The target is NapD from Selenomonas, a chaperone for the periplasmic nitrate reductase; the sequence shown may be one domain of it. The binder is an 80-residue minibinder built from helices.

Target sequence: MAIASLILQLEPGKAEQVQASLSSFSQLNIEKTTPTGELILVAEESSLTKLQQLCFDLEKIPGILGVLPSYVTTADEDDTDDSQN

Starting binder sequence: PSRSEARRLQRKGIDLAVEKGMSVRQMAAFGGILQLAVEEGLRTVEEIKAAVARNPQYFDPRDVALITDEDLRDMLAIIN

Backbone model:
Amino acid sequence: MAIASLILQLEPGKAEQVQASLSSFSQLNIEKTTPTGELILVAEESSLTKLQQLCFDLEKIPGILGVLPSYVTTADEDDTDDSQN
Amino acid sequence: PSRSEARRLQRKGIDLAVEKGMSVRQMAAFGGILQLAVEEGLRTVEEIKAAVARNPQYFDPRDVALITDEDLRDMLAIIN
């Protein structure tokens, strides 16, 4: 599993439109906005390859000027948490 | 790291970068450095700087130059 923070640079005035477009992506969660108007998302995909494709797909959305991955990690899925340690 | 620990680190790393007033590019670089520190088990500012220097293909030196020793110490506090 790949988990990343994504920094989305937006066209001025497009934040609501972009957020509506993002609602169709179940693997994304909008975490916060910055004081300068960027969106910070957390994305989870089954692999780094799929995460990279997600970033490319996001760049195609009207209103998004750029997608910058930040903290990208691979994480153990459920195999370590089945007992609630 | 576990999924829950990975999420904690992502959230705290983002919050710290925003709190420090980092630009978009600084935040991206800061997160990449956090990733490297976690992956290699780095525990000191000096170790982090050395690891960044060993990976010039992943780090734009202009972005890295804006990240201070204090920022890196605060990053290590998140990891610990």

Everything here, structures and binding effects alike, is computed; none of it has been measured.

In the starting model, the binder lays its first two helices across the target's strands. On helix 1, R3 and R7 form salt bridges with the target's E44, and R7 also reaches E31. Further along, D15 pairs with the target's K32, I14 rests among S5, K32 and I40, and L9 sits against Y71. Q10 lies over I3, A4 and Y71, its side chain hydrogen-bonded to the backbone of I3 and Y71. Helix 2 adds V24 and M27 near the target's I7, A28 against L68, and L34 and Q35 beside Y71. At the binder's N-terminus, P1 shares a backbone hydrogen bond with the target's D76. Helices 3 and 4 make no steady contact.

Each candidate below changes one or two binder residues in the running best, the design that leads at that point. Try to guess each result before reading on.

Candidate 1: L9K and G32P

L9, on helix 1, rests against the target's Y71. G32, on helix 2, only grazes S70. One mutation brings in a charged lysine, the other a rigid proline. Checked in silico, the pair looks like a binder downgrade, so the starting design remains the running best. The model no longer places either residue confidently against the target, so no new contacts can be read. Trading a nonpolar side chain for a charged one beside Y71 may contribute, but the two mutations can't be separated.

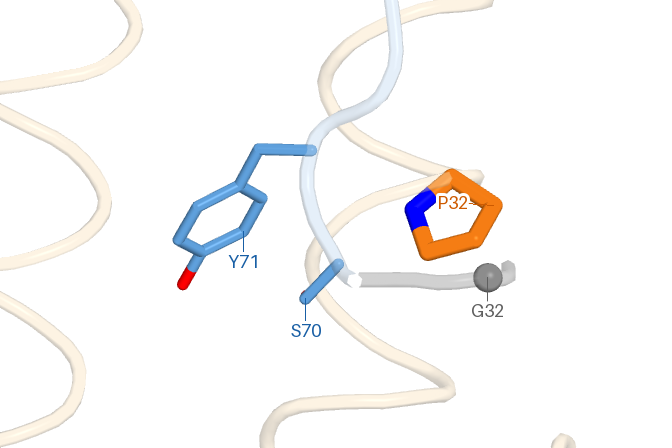
Close-up of G32P, with the old side chain gray, the new one orange and the target's S70 and Y71 blue. The close-ups each come from a single predicted structure, whose polar contacts are dashed; the text goes by what most predictions agree on, which may be fewer bonds.

Candidate 2: Q57E

Q57 sits on helix 3, away from the interface, with no steady target contact. The mutation swaps a neutral side chain for a negatively charged one of similar size. Binding to the target under Q57E is predicted to be preserved, and the running best stays as it is. E57 has no steady target contact either, so the new charge probably lies too far away to matter much.

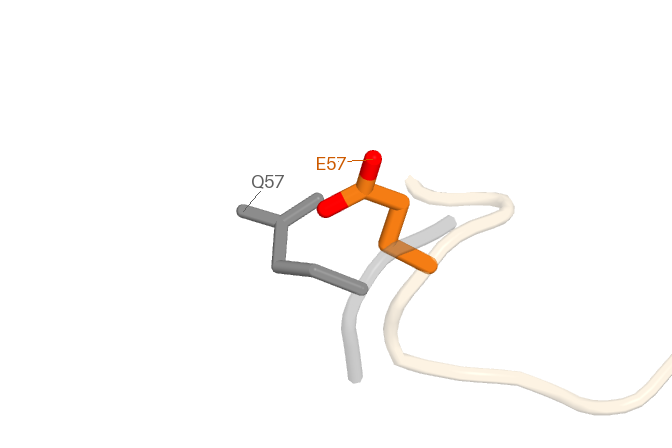
Close-up of Q57E, where no target residue is close enough to be drawn.

Candidate 3: K49R

K49 is another helix 3 residue without a steady target contact. Arginine keeps its positive charge. If K49R is tested, the prediction is that it should come out level with the running best, which is therefore kept. R49 also stays clear of the target. Elsewhere, the binder's R7 now lies against E44 and M27 against T34, while V24 loses L68. With the charge conserved and no contact at the site, a neutral result is unsurprising.

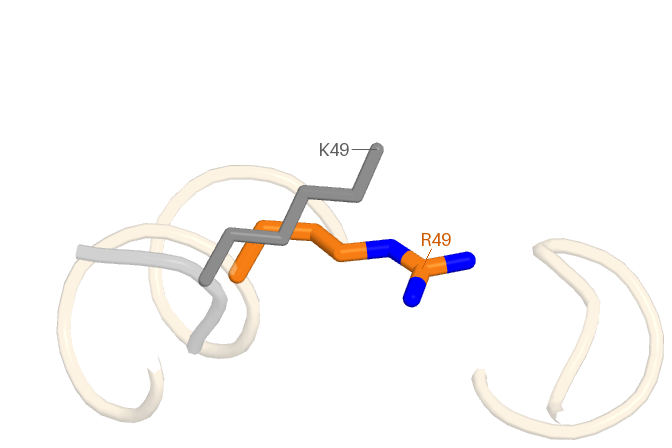
Close-up of K49R, where no target residue is close enough to be drawn.

Candidate 4: Q10M and K49R

K49R returns, now with a mutation at the heart of helix 1. Q10 covers the target's I3, A4 and Y71, and its side chain hydrogen-bonds to the backbone of I3 and Y71. Methionine can't replace those hydrogen bonds in kind, but it is far less polar. Checked in silico, the pair looks like a large binder upgrade, and it becomes the running best.

M10 keeps its contact with I3, A4 and Y71 and extends it to S5 and V42. Since K49R alone is predicted neutral, Q10M is the likely source of the gain, perhaps because a nonpolar side chain suits this largely nonpolar patch.

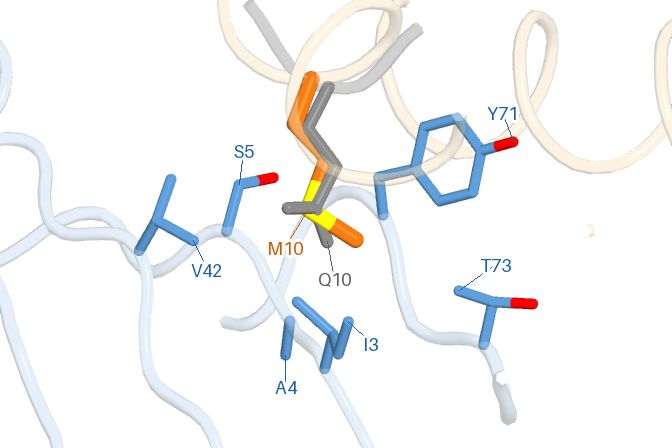
Close-up of Q10M with the target's I3, A4, S5, V42, Y71 and T73.

Candidate 5: M10H and K12R

M10 now covers the target's I3, A4, S5, V42 and Y71. Histidine would put a polar aromatic ring there. K12, also on helix 1, has no steady target contact, and arginine keeps its charge. Binding to the target under M10H with K12R is predicted to be impaired, so the running best stands.

H10 still lies on I3, A4 and Y71, and its side chain hydrogen-bonds to S5, T73 and the backbone of I3. It gives up V42, however, and R7 loses its salt bridge with E31. Losing that pairing of opposite charges may be part of the cost, though the contacts don't settle it.

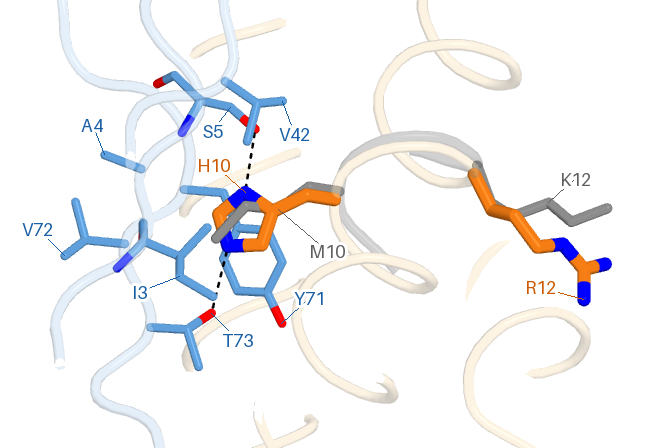
Close-up of M10H and K12R with the target's I3, A4, S5, V42, Y71, V72 and T73.

Candidate 6: A17I and G32A

A17, on helix 1, has no steady target contact, and isoleucine makes it much larger. G32, on helix 2, now shares a backbone-to-backbone hydrogen bond with the target's S70, and alanine adds only a methyl group. If this pair is tested, the prediction is that it should come out behind the running best, which is unchanged.

I17 gains nonpolar contact with the target's I40, and A32 keeps the hydrogen bond to S70. Meanwhile, R7 loses its salt bridge with E31 and its contact with V42. The extra bulk at 17 may disturb its neighbors, but this pair alone can't show which mutation matters.

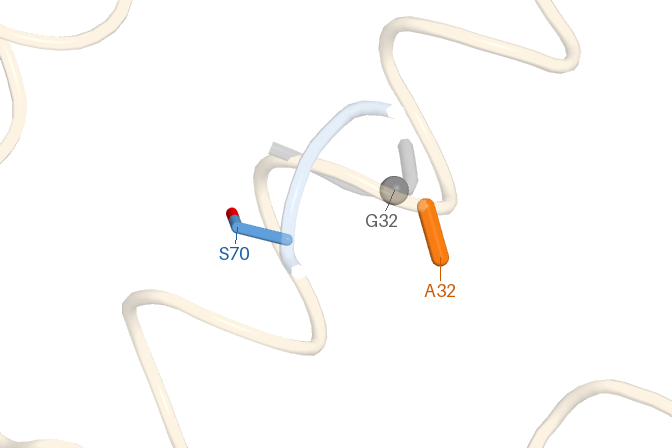
Close-up of G32A with the target's S70.

Candidate 7: A17I

Here the mutation at 17 stands alone, again replacing a small alanine that has no steady target contact. Checked in silico, A17I looks like a binder downgrade, and the running best is retained. I17 again meets the target's I40, while R7 again loses E31 and V42, and M27 loses I40. In this background, then, A17I is enough by itself to lower the prediction. One new nonpolar contact may not repay those losses.

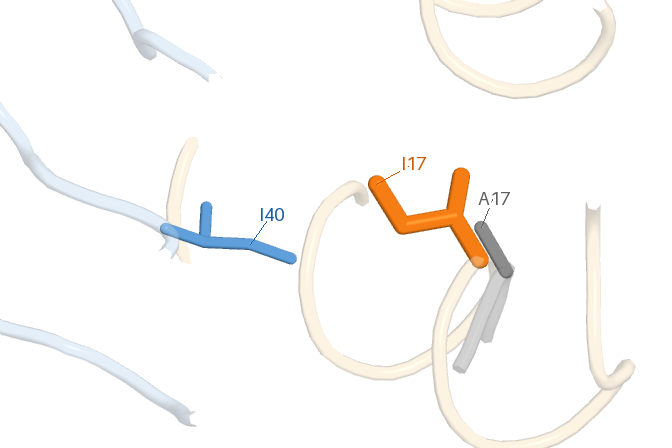
Close-up of A17I with the target's I40.

Candidate 8: M10H and A65S

Histidine returns in place of M10, which covers I3, A4, S5, V42 and Y71. Its partner this time is A65 on helix 4, a residue with no steady target contact, changed to a slightly larger, polar serine. Binding to the target under this pair is predicted to be strongly impaired, and the running best holds.

H10 touches I3, A4, S5 and Y71, and its side chain hydrogen-bonds to S5 and T73. S65 reaches nothing on the target. R3 loses its contacts with I3 and E44, and R7 its salt bridge with E31. The contacts don't explain why the drop is so large.

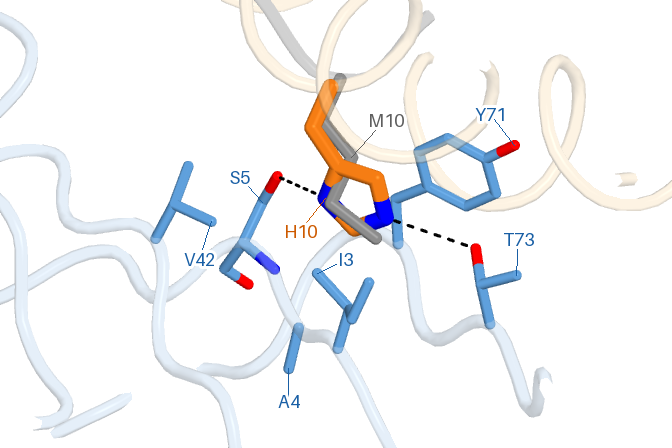
Close-up of M10H with the target's I3, A4, S5, V42, Y71 and T73.

Candidate 9: A6V and L34F

A6, on helix 1, just brushes the target's I3 and T73, and valine is bulkier. L34, on helix 2, lies against Y71, where phenylalanine would set one aromatic ring beside another. If the pair is tested, the prediction is that it should come out behind the running best, which carries on.

V6 does gain contact with I3, T73 and A75, and F34 still meets Y71. But M10 loses S5, and A28 loses a backbone hydrogen bond to S70. The added bulk may push nearby contacts out of place, though the two mutations can't be told apart.

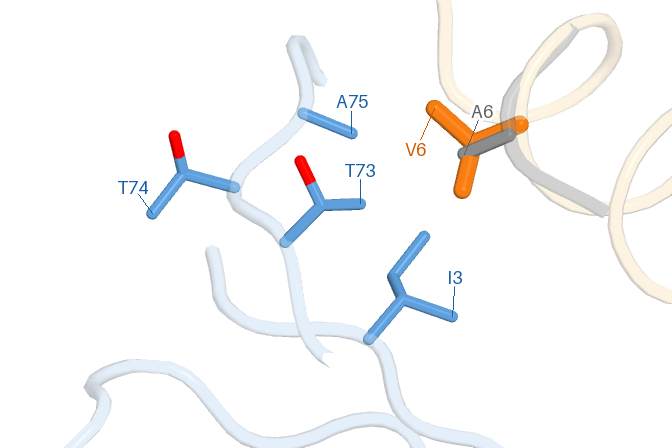
Close-up of A6V with the target's I3, T73, T74 and A75.

Candidate 10: M10H and Q26G

M10 again gives way to histidine. Q26, on helix 2 without a steady target contact, becomes glycine and so loses its side chain. Checked in silico, the pair looks like a binder downgrade, leaving the running best in place. H10 covers I3, A4 and Y71 and hydrogen-bonds through its side chain to S5 and T73, but contact with V42 is gone. G26 makes no steady contact. R7 again loses E31, a plausible part of the cost.

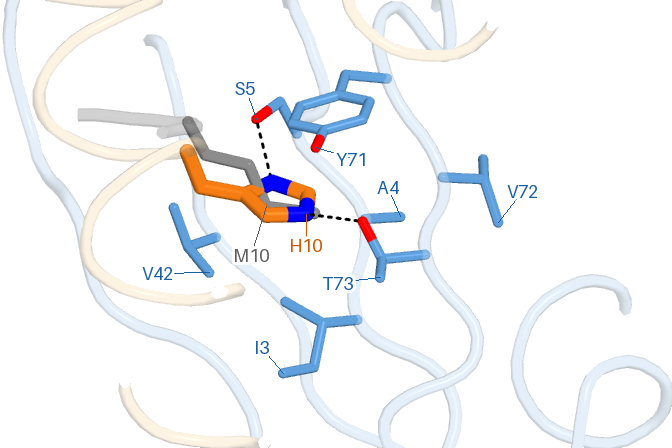
Close-up of M10H with the target's I3, A4, S5, V42, Y71, V72 and T73.

Candidate 11: M10H and V52I

The same histidine swap now comes with V52I on helix 3, a small increase in size at a residue with no steady target contact. Binding to the target under this pair is predicted to be impaired, so the running best is unchanged. H10 keeps I3, A4 and Y71, and its side chain hydrogen-bonds to T73 and to both the side chain and backbone of S5. I52 stays clear of the target. As before, R3 loses I3 and E44, and R7 loses its salt bridge with E31.

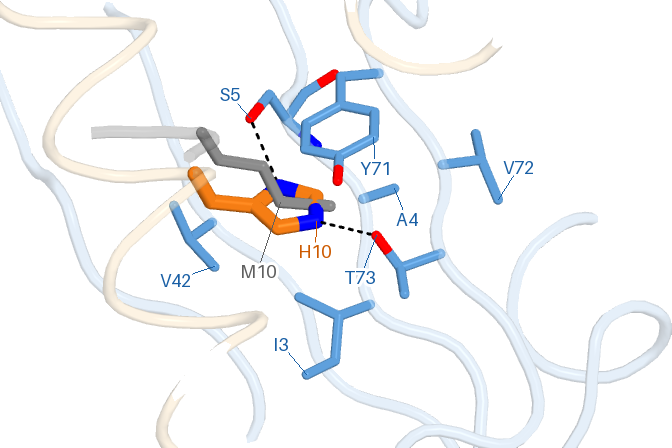
Close-up of M10H with the target's I3, A4, S5, V42, Y71, V72 and T73.

Candidate 12: M10H and A17I

Two familiar mutations now meet. M10 still covers I3, A4, S5, V42 and Y71, and A17 still has no steady target contact. If the pair is tested, the prediction is that it should come out ahead of the running best, and it takes over that place.

H10 lies on I3, A4 and Y71, with side-chain hydrogen bonds to T73 and to the side chain and backbone of S5. I17 meets I40. P1 and A6 gain T73 and L9 gains Y71, while R3 loses its salt bridge with E44. A17I is predicted to hurt when alone, so the benefit seems to depend on the combination. The contacts don't show why.

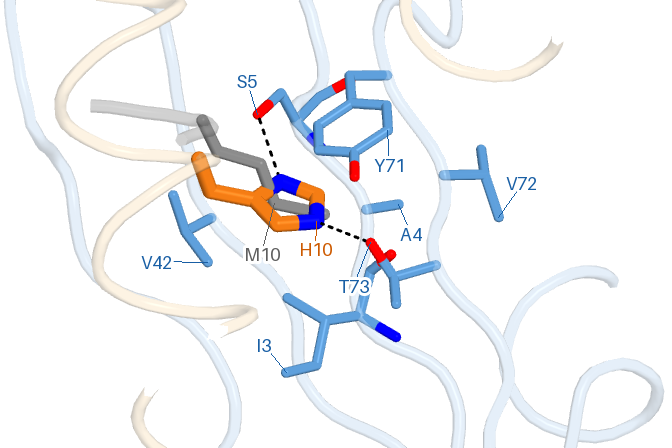
Close-up of M10H with the target's I3, A4, S5, V42, Y71, V72 and T73.

Candidate 13: A6S and H10R

A6 now rests against the target's T73, and serine would make it more polar. H10 covers I3, A4 and Y71 while hydrogen-bonding to S5 and T73, and arginine is longer and positively charged. Checked in silico, the pair looks like a severe binder downgrade, and the running best survives.

S6 loses T73 and only skims Y71. R10 still forms side-chain hydrogen bonds, to T73, S5 and the backbone of I3 and Y71, and touches I3, A4, V42 and Y71. R7 loses its salt bridge with E44. Placing a full charge among nonpolar residues may be costly, but A6S could share the blame.

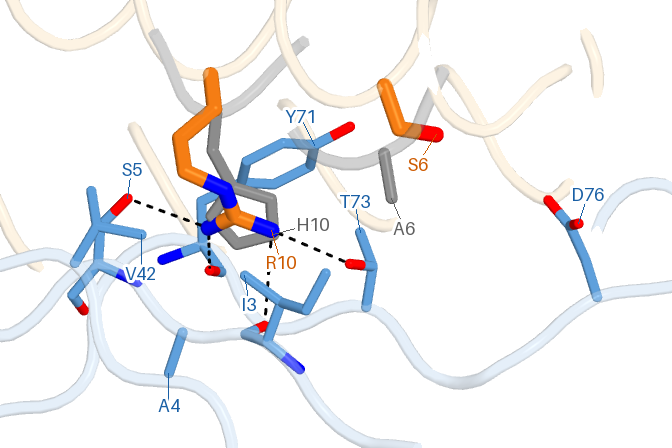
Close-up of H10R and A6S with the target's I3, A4, S5, V42, Y71, T73 and D76.

Candidate 14: I14V

I14, on helix 1, fits among the target's S5, E31, K32 and I40. Valine is also nonpolar, but one methylene shorter. Binding to the target under I14V is predicted to be strongly impaired, so the running best remains. V14 keeps K32 and I40 but loses S5 and E31. As this mutation stands alone, the effect belongs to it, and the smaller side chain probably fills the site less well.

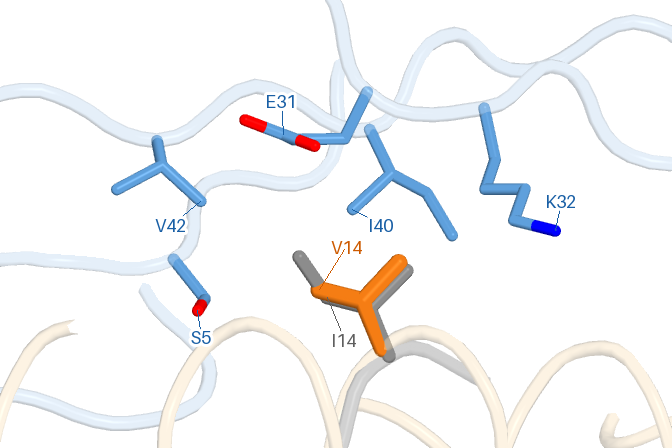
Close-up of I14V with the target's S5, E31, K32, I40 and V42.

Candidate 15: D15T and M27F

D15, on helix 1, forms a salt bridge with the target's K32, and threonine carries no charge. M27, on helix 2, touches I7 and T34 and makes a backbone hydrogen bond to S70, and phenylalanine is bulkier and aromatic. If the pair is tested, the prediction is that it should come out far behind the running best, which is kept.

T15 has no steady target contact. F27 keeps I7 and the backbone hydrogen bond, swaps T34 for I40 and S70, and coincides with I17 losing I40. Losing the charge pairing with K32 is one likely cost, but M27F's share is unknown.

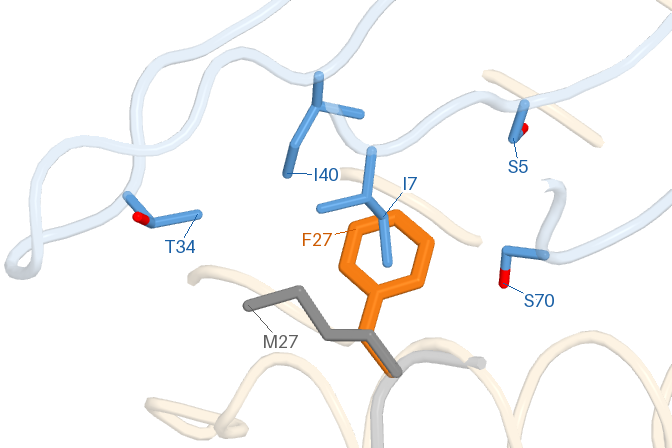
Close-up of M27F with the target's S5, I7, T34, I40 and S70.

Candidate 16: P56S

P56 is on helix 3, with no steady target contact. Serine is smaller and polar. Checked in silico, P56S looks like a binder upgrade and becomes the running best. S56 doesn't touch the target either. Elsewhere, the binder's R11 gains a salt bridge with E31, but nothing in the contacts links that to position 56, so the cause stays open.

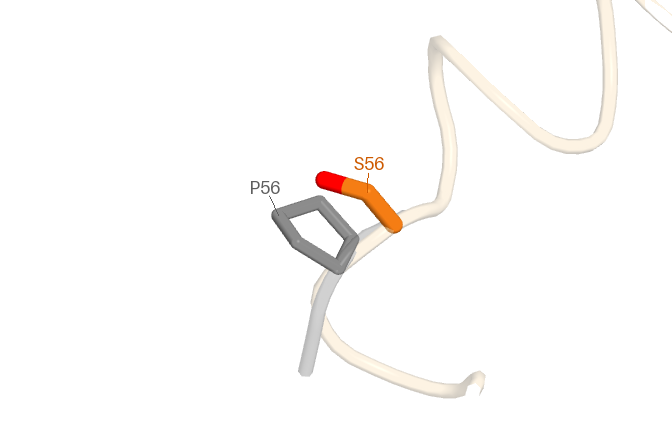
Close-up of P56S, where no target residue is close enough to be drawn.

Candidate 17: A28L and L34I

A28, on helix 2, lightly touches the target's I7, P69 and S70, and leucine is much larger. L34 rests against Y71, and isoleucine is the same size but differently branched. Binding to the target under this pair is predicted to be strongly impaired, and the running best stays put. L28 gains L68 and firmer contact with S70, and I34 keeps Y71. However, A6 loses T73 and R11 loses its salt bridge with E31. Leucine's bulk may be too much here, though L34I can't be excluded.

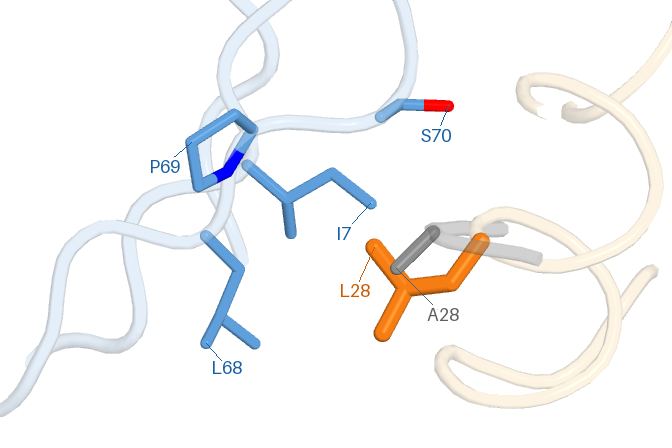
Close-up of A28L with the target's I7, L68, P69 and S70.

Candidate 18: G32A and V52I

G32 shares a backbone-to-backbone hydrogen bond with the target's S70. V52, on helix 3, has no steady target contact. Both mutations add a little nonpolar bulk. If the pair is tested, the prediction is that it should come out level with the running best, which is retained. A32 now only grazes S70, and I52 stays away from the target. The hydrogen bond may matter little, or V52I may offset its loss.

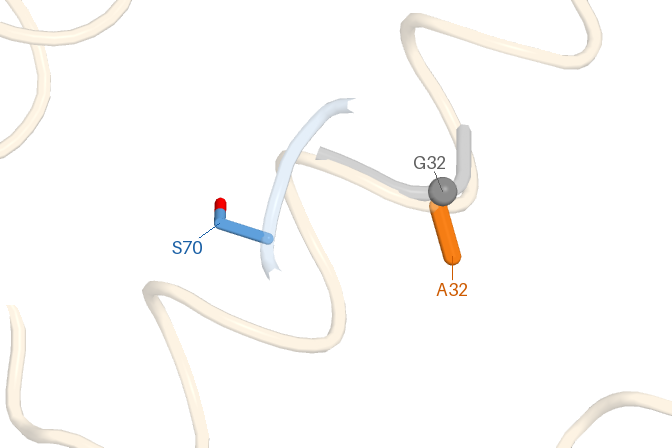
Close-up of G32A with the target's S70.

The overall best is the design from candidate 16. It differs from the start by Q10H, A17I, K49R and P56S, and is predicted to bind far better.

Final binder sequence: PSRSEARRLHRKGIDLIVEKGMSVRQMAAFGGILQLAVEEGLRTVEEIRAAVARNSQYFDPRDVALITDEDLRDMLAIIN

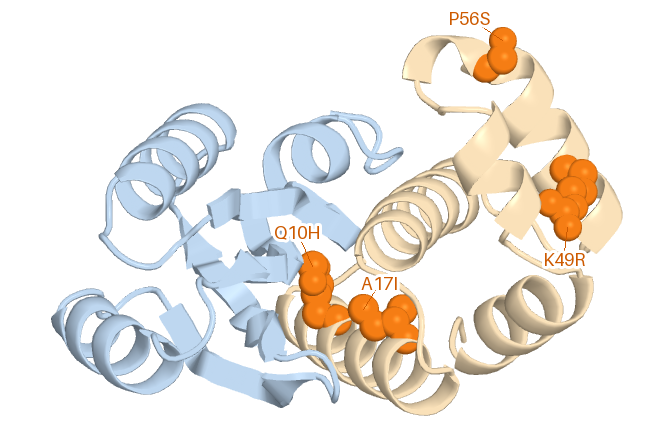
The whole final complex, with the target pale blue, the binder pale orange, and the side chains that differ from the start shown as orange spheres.

What this target wants from a binder

The predictions favor a helix 1 that covers the target's strands with nonpolar or aromatic side chains, framed by charges. Position 10 is central. It needs a side chain that covers I3, A4 and Y71. Methionine improves on glutamine there, and histidine improves further, but only alongside I17; with four other partners it falls behind. Arginine does badly, though A6S accompanies it. Position 17 likewise depends on its surroundings: isoleucine reaches I40 but helps only together with H10.

Position 14 gives the clearest lesson, because I14V was tried alone: keep the full size of isoleucine. Around this core, the target's charged residues call for opposite charges. D15 faces K32, while R7 and R11 face E44 and E31 in the final model. Losing D15 coincides with a large predicted drop, although M27F came with it.

On helix 2, the safer course is to keep M27, a small residue at 28 and leucine at 34, since the changes tried there fared worse, always in pairs. The same caution applies to L9 beside Y71 and to the small A6 near T73. At position 32, alanine appears tolerable, while proline appears only in a losing pair.

Positions far from the target are mostly quiet, as Q57E and K49R suggest, yet P56S shows that a distant mutation can shift the prediction without a visible reason. What to avoid, on this evidence, is charge placed in the nonpolar patch, lost bulk at position 14, and extra bulk where helix 2 runs close to the target.